The target is a GIY-YIG domain-containing protein from candidate phyla bacteria.

Target sequence: MYYVYILFSKKDGNLYIGYTNDLKRRLREHKSGQSIATRNRLPLLLIHYESYLKWSDAKRREKFLKGGKGRAEFKIQLQDILRELGYKHL

Starting nanobody, numbered sequentially along the chain: QVQLVESGGGLVQPGGSLRLSCAASGFLFSVYEMNWVRQPPGKGLEWVSDIMALIGDKTYADSVEGRFTIIRDNDKKMVYLQMTSLKTEDTAVYYCARGLMSGGPPGSTDGLDYEGQGTQVTVSS

Computed backbone of the complex, before any changes:
């Protein structure tokens, strides 16, 4: 299984979009500050993940979500959780 | 208002079993890590177990692994601690605590932002 996931930073109010083949290990790495991309953005919340059977489908999804159309999509898809958490770019 | 209310504590004999409950309210329960911590008599807080949001990954302190099980029910906003093979050293006040992914390894109380009033567990013959 291949995963695309979204973290919310309570420190800066913004999102992180990641990809992994081992979601449990990767989340523990984020939690423990072992990720350079997020260690200065703790604390984090996992607000969304998607699973794919094929690596290429997951990578295509990750790339899409990091782009402008993908950002527009998840703001609508996740609007209730993002509003609750105070995400400012709605 | 964040509220965590623990219950289910009591007096049990060594080798016995007990299930603790934690009722949560006033926050979006399903996105937070939930934890059990305990305070043995005359000692500081000791982390017992956590369960991640969404994926439900669980970890345990070495002293309780294989004997305790953490469970969450997002629909009922409940966290449980199923305790078996209880020992006298498990005697403590047990607290349910809300957590965030905030740094530090398992076995840390860092990132716990709210906890309940606690429930007493006494393991004595």
């Amino acid at each position: 299984m291949y995963y695309v996931y979204i973290l919310f930073s309570k420190k800066d109010g913004n999102l992180y979009i990641g990809y992994t083949n081992d979601l449990k290990r990767r989340l523990r790495e984020h939690k423990s500050g072992q990720s350079i991309a997020t260690r200065n953005r703790l604390p984090l919340l996992l607000i969304h993940y998607e699973s794919y059977l094929k690596w290429s489908d997951a990578k295509r999804r990750e790339k899409f979500l990091k782009g402008g159309k993908g950002r527009a999509e998840f703001k609508i898809q996740l609007q209730d959780i993002l509003r609750e958490l105070g995400y400012k770019h709605l | 208002q964040v509220q965590l209310v623990e219950s289910g504590g009591g007096l049990v004999q060594p080798g016995g079993s007990l299930r603790l409950s934690c009722a949560a309210s006033g926050f979006l329960f399903s996105v937070y890590e939930m934890n059990w911590v305990r305070q043995p008599p005359g000692k500081g807080l000791e982390w017992v177990s956590d369960i991640m949001a969404l994926i439900g990954d669980k970890t345990y302190a070495d002293s309780v692994e294989g004997r305790f099980t953490i469970i969450r029910d997002n629909d009922k906003k409940m966290v449980y601690l199923q305790m078996t093979s209880l020992k006298t050293e498990d005697t403590a006040v047990y607290y349910c605590a809300r957590g965030l992914m905030s740094g530090g390894p398992p076995g840390s109380t860092d990132g716990l932002d709210y906890e309940g009033q606690g429930t007493q567990v006494t393991v004595s013959s």

All structures and binding changes here are computational predictions, not laboratory observations.

What happens if we change the binder's Val31 to Tyr?

Prediction: The mutant scores below the starting design, which remains our template. Valine only grazes the target's Leu45, Leu46 and Ile81, and tyrosine yields no reliable binding pose. Its ring may be too bulky here.

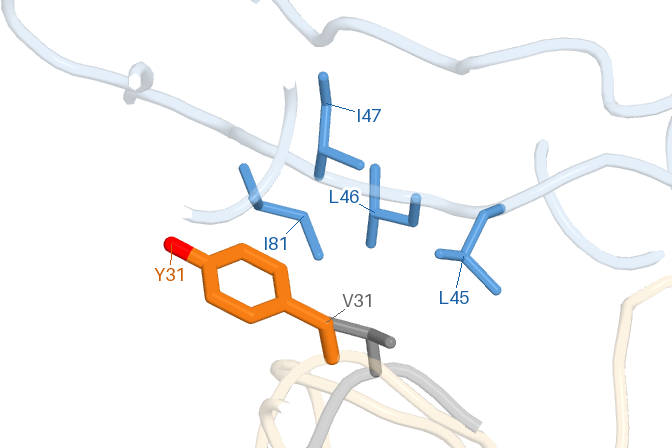
Val31 to Tyr near target Leu45, Leu46 and Ile81, with the old side chain gray, the new one orange and target residues blue. Dashes in these pictures mark polar contacts in a single prediction; the discussion ignores those that don't recur across predictions.

What about Leu100 to Ala?

Prediction: Modelled affinity increases, and this mutant becomes the template. Leucine rests against the target's Lys10, Pro43 and Leu45, whereas alanine just brushes Pro43, Leu44 and Leu45. The smaller residue may let others settle closer: binder Val31 now packs against target Leu45, and binder Met101 reaches target Leu27. The gain comes despite binder Arg98 approaching the target's Lys10, another positive charge.

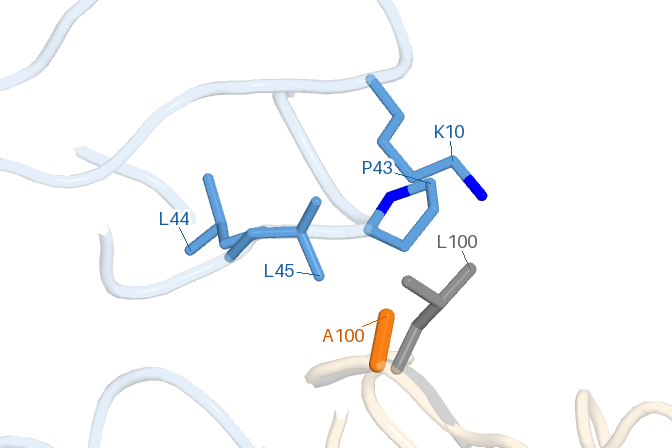
Leu100 to Ala beside target Lys10, Pro43, Leu44 and Leu45.

How does Ile55 to Leu fare?

Prediction: It scores far below the template. Isoleucine nestles against the target's Leu23, Lys24, Leu27 and Tyr49, but with leucine the binder's placement is uncertain. Both are hydrophobic and equal in size, so the position of the branch probably matters.

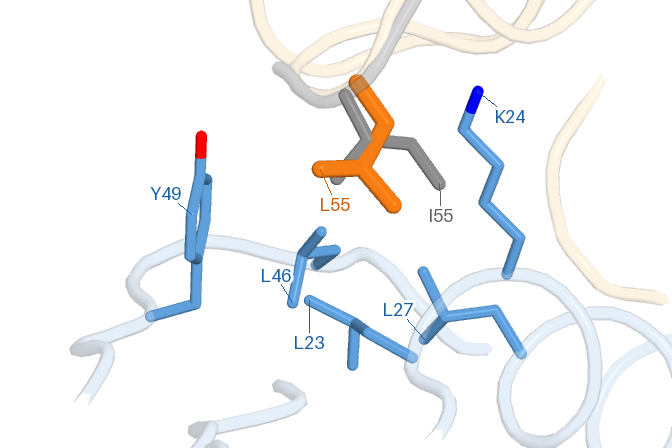
Ile55 to Leu among target Leu23, Lys24, Leu27 and Tyr49.

What does Asp57 to Ala do?

Prediction: Computed affinity decreases sharply. Aspartate forms salt bridges with Lys24 and Arg28 on a target helix. Alanine can form neither, which may explain why no convincing pose emerges.

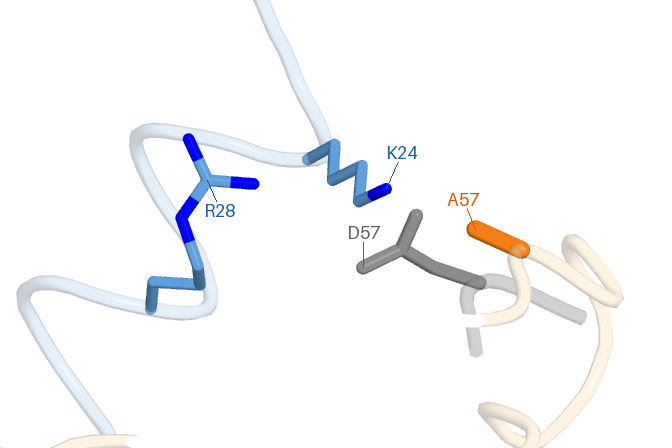
Asp57 to Ala beside target Lys24 and Arg28.

And Met101 to Asn?

Prediction: This mutant falls far below the template. Methionine lies against the target's Leu27, Lys31 and Leu44, and its backbone hydrogen-bonds to that of Leu44. Short, polar asparagine gives no dependable pose and is probably a poor match for this largely greasy surface.

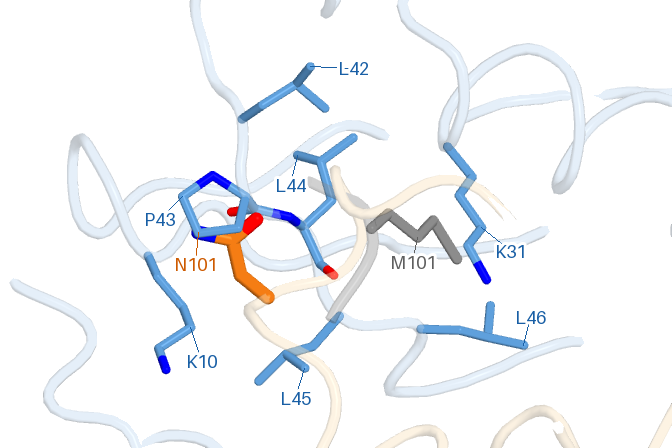
Met101 to Asn, laid onto the template's pose, near target Lys31, Pro43 and Leu44.

What follows from Asp57 to Glu?

Prediction: Expected affinity decreases. Glutamate still touches the target's Lys24 and pairs with Arg28, but the Lys24 salt bridge disappears. The extra carbon seems to misplace the charge, outweighing a new contact between binder Leu54 and target Ile47.

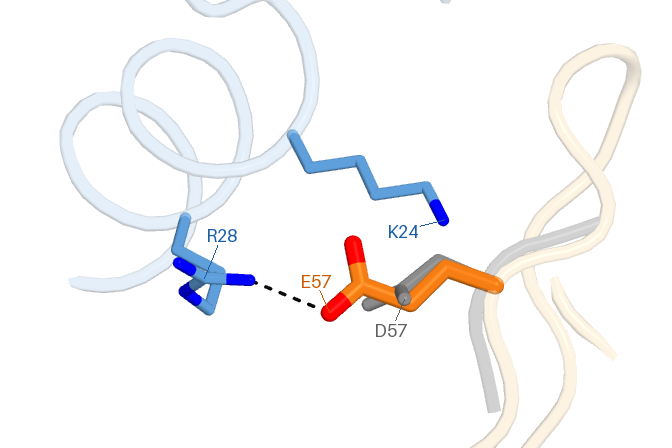
Asp57 to Glu beside target Lys24 and Arg28.

How about Met101 to Phe?

Prediction: Modelled affinity increases greatly, and Phe101 joins Ala100 in the template. Phenylalanine keeps the contacts with target Leu27, Lys31 and Leu44, preserves the backbone hydrogen bond, and also reaches His30. Its broad, flat ring likely fills this site more fully. Binder Leu54 picks up target Ile47 as well.

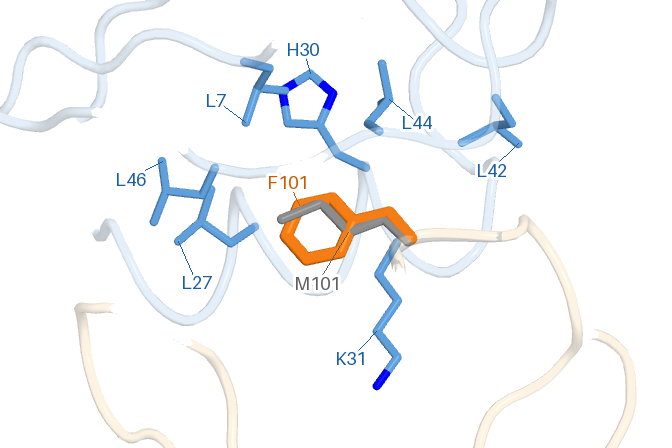
Met101 to Phe among target Leu27, His30, Lys31 and Leu44.

What is the effect of Ala53 to Arg?

Prediction: The mutant scores far below the new template. Alanine skims the target's Leu46, while arginine leaves the pose unresolved. A long, charged side chain may be hard to accommodate beside that hydrophobic strand residue.

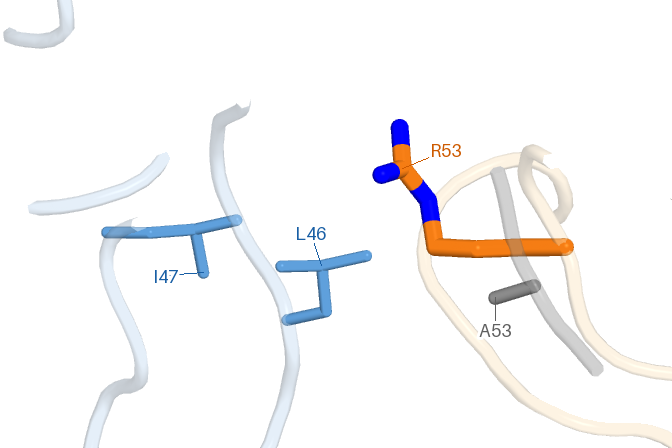
Ala53 to Arg near target Leu46 and Ile47.

Where does Asp57 to Arg land?

Prediction: Far below the template. Aspartate holds its salt bridges to target Lys24 and Arg28, now with a backbone hydrogen bond to Arg28 too. Arginine produces no trustworthy pose, plausibly because those positive residues repel it.

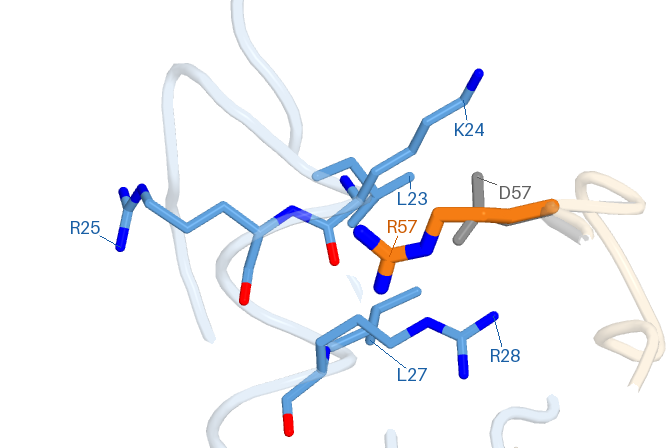
Asp57 to Arg, laid onto the template's pose, near target Lys24, Arg25 and Arg28.

What if we change Phe101 to Leu?

Prediction: There is a large decrease in computed affinity. The ring's contacts with target Leu27, His30, Lys31 and Leu44 give way to an uncertain pose. Hydrophobicity alone appears insufficient, as leucine lacks the reach of phenylalanine or methionine.

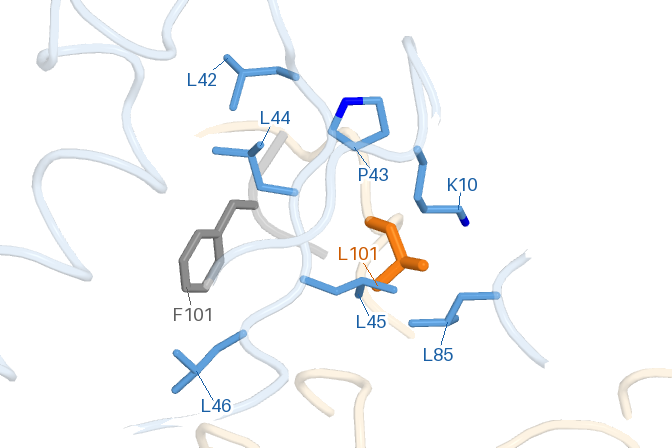
Phe101 to Leu, laid onto the template's pose, near target Leu42, Pro43 and Leu44.

How does Glu33 to Trp compare?

Prediction: It scores far below the template. Glutamate makes a salt bridge with target Lys31. Tryptophan leans on Arg28 and Lys31 without pairing with their charges, and binder Asp50 also loses its bridge to Lys31. The binder's Met52, Ile55 and Phe101 all gain contacts, but extra packing apparently cannot replace the charge pairs.

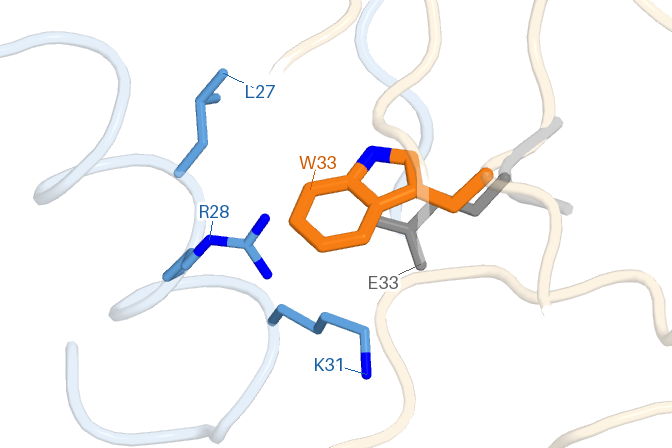
Glu33 to Trp beside target Leu27, Arg28 and Lys31.

What comes of Tyr32 to Glu?

Prediction: Expected affinity decreases steeply. Tyrosine hydrogen-bonds to the target's Lys10 and covers Leu45, while glutamate offers only a salt bridge to Lys10. Binder Leu28 also parts from target Ile81, and binder Ile55 from target Leu23. The lost packing seems worth more than the new bridge.

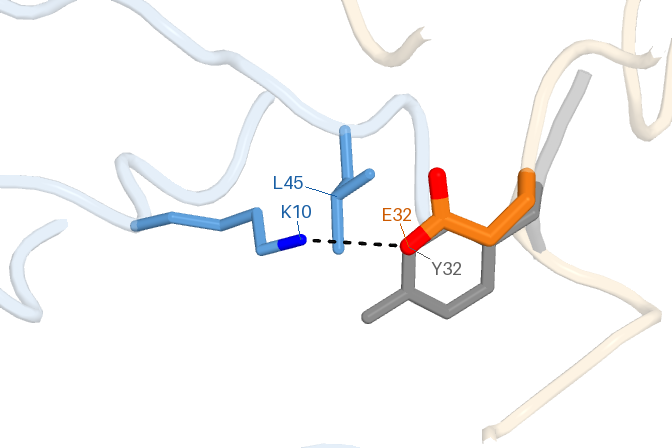
Tyr32 to Glu beside target Lys10 and Leu45.

And Phe101 to Ile?

Prediction: This replacement scores far below the template. Where phenylalanine spans the target's Leu27, His30, Lys31 and Leu44, isoleucine gives no clear binding arrangement. Like leucine, it is probably too short and branched for the site.

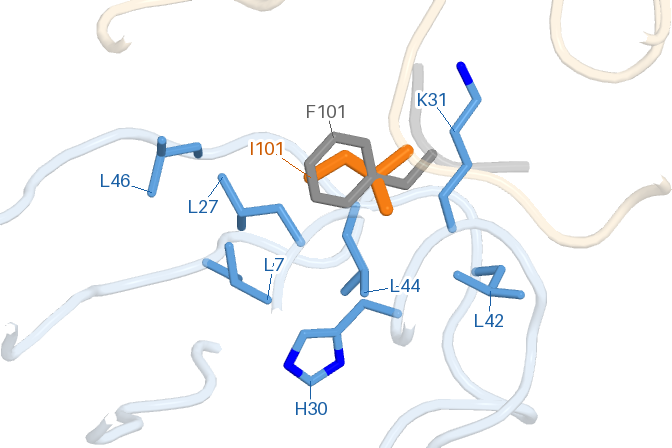
Phe101 to Ile among target Leu27, His30, Lys31 and Leu44.

What does Met52 to Trp bring?

Prediction: Modelled affinity decreases. Tryptophan retains methionine's contacts with target Leu27 and Arg28 and adds Lys31, while binder Val31 gains target Ile81. However, binder Asp50 loses its salt bridge to Arg28, and binder Ile55 slips off target Leu23 and Lys24. The bulky ring may displace its neighbours.

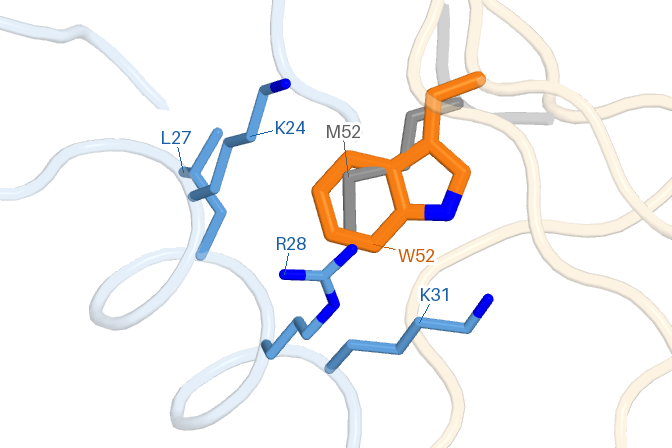
Met52 to Trp beside target Lys24, Leu27, Arg28 and Lys31.

What happens with Asp57 to Gly?

Prediction: The mutant ends up far below the template. Glycine has no side chain to pair with target Lys24 and Arg28, and the binder cannot be placed reliably. As with alanine, the missing negative charge is the likely cause.

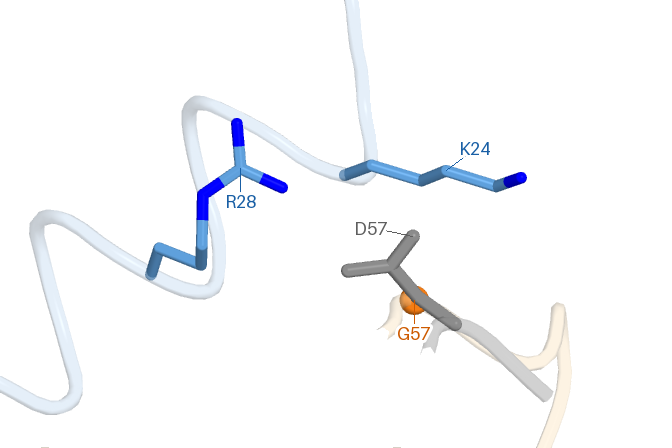
Asp57 to Gly beside target Lys24 and Arg28.

How does Met52 to Glu turn out?

Prediction: Computed affinity decreases greatly. Methionine's packing against target Leu27 and Arg28 is reduced to a faint touch on Leu46, and binder Asp50 loses its bridge to Arg28. Despite the positive charges nearby, this position seems to need a nonpolar side chain.

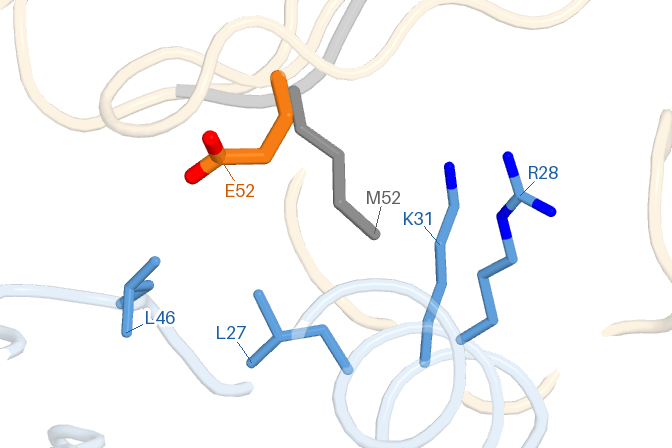
Met52 to Glu near target Leu27, Arg28, Lys31 and Leu46.

What about Ser102 to Asn?

Prediction: It scores about level with the template, so serine stays. Both residues make only glancing contact with the target's Lys31, Leu42 and Pro43, suggesting that neither contributes much.

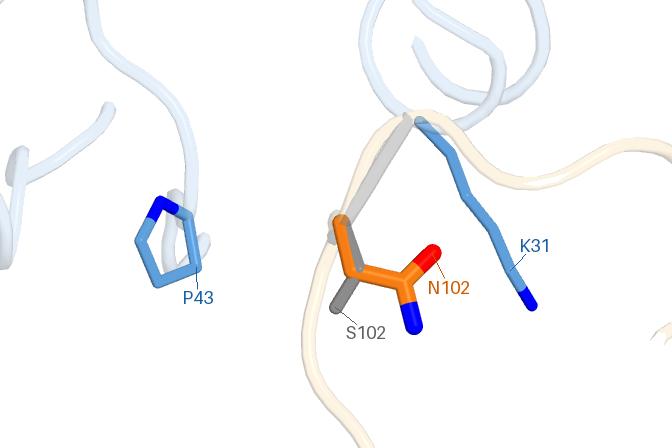
Ser102 to Asn near target Lys31 and Pro43.

The best design overall carries Leu100 to Ala and Met101 to Phe. It scores far above the starting nanobody, and its interface is predicted with moderate confidence.

Final sequence: QVQLVESGGGLVQPGGSLRLSCAASGFLFSVYEMNWVRQPPGKGLEWVSDIMALIGDKTYADSVEGRFTIIRDNDKKMVYLQMTSLKTEDTAVYYCARGAFSGGPPGSTDGLDYEGQGTQVTVSS

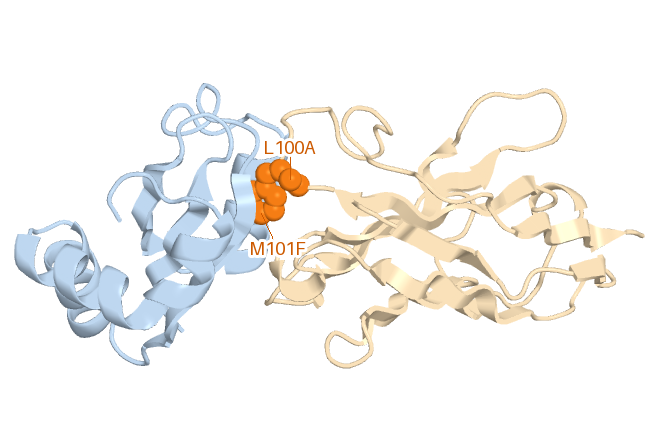
The final complex, with the target pale blue, the binder pale orange, and the Leu100 to Ala and Met101 to Phe replacements as orange spheres.

So what does this target want? The predictions favor an aromatic ring at binder position 101, set against the target's Leu27, His30, Lys31 and Leu44, with a small residue next door at 100. Phenylalanine is preferred to methionine at 101, while leucine, isoleucine and asparagine are best avoided.

They also favor acidic residues facing the target helix that bears Lys24, Arg28 and Lys31. The binder's Asp57 beats every alternative tried, even glutamate, and Glu33 does far better than tryptophan. Asp50 shares in these salt bridges, though it is not tested directly.

Around them, the modelled interface rewards closely fitted packing from the binder's Tyr32, Met52 and Ile55, with Leu28 and Leu54 making further, untested contacts. The predictions argue against bulky replacements at 31, 52 and 53, negative charge at 32 and 52, and even a shifted branch at 55.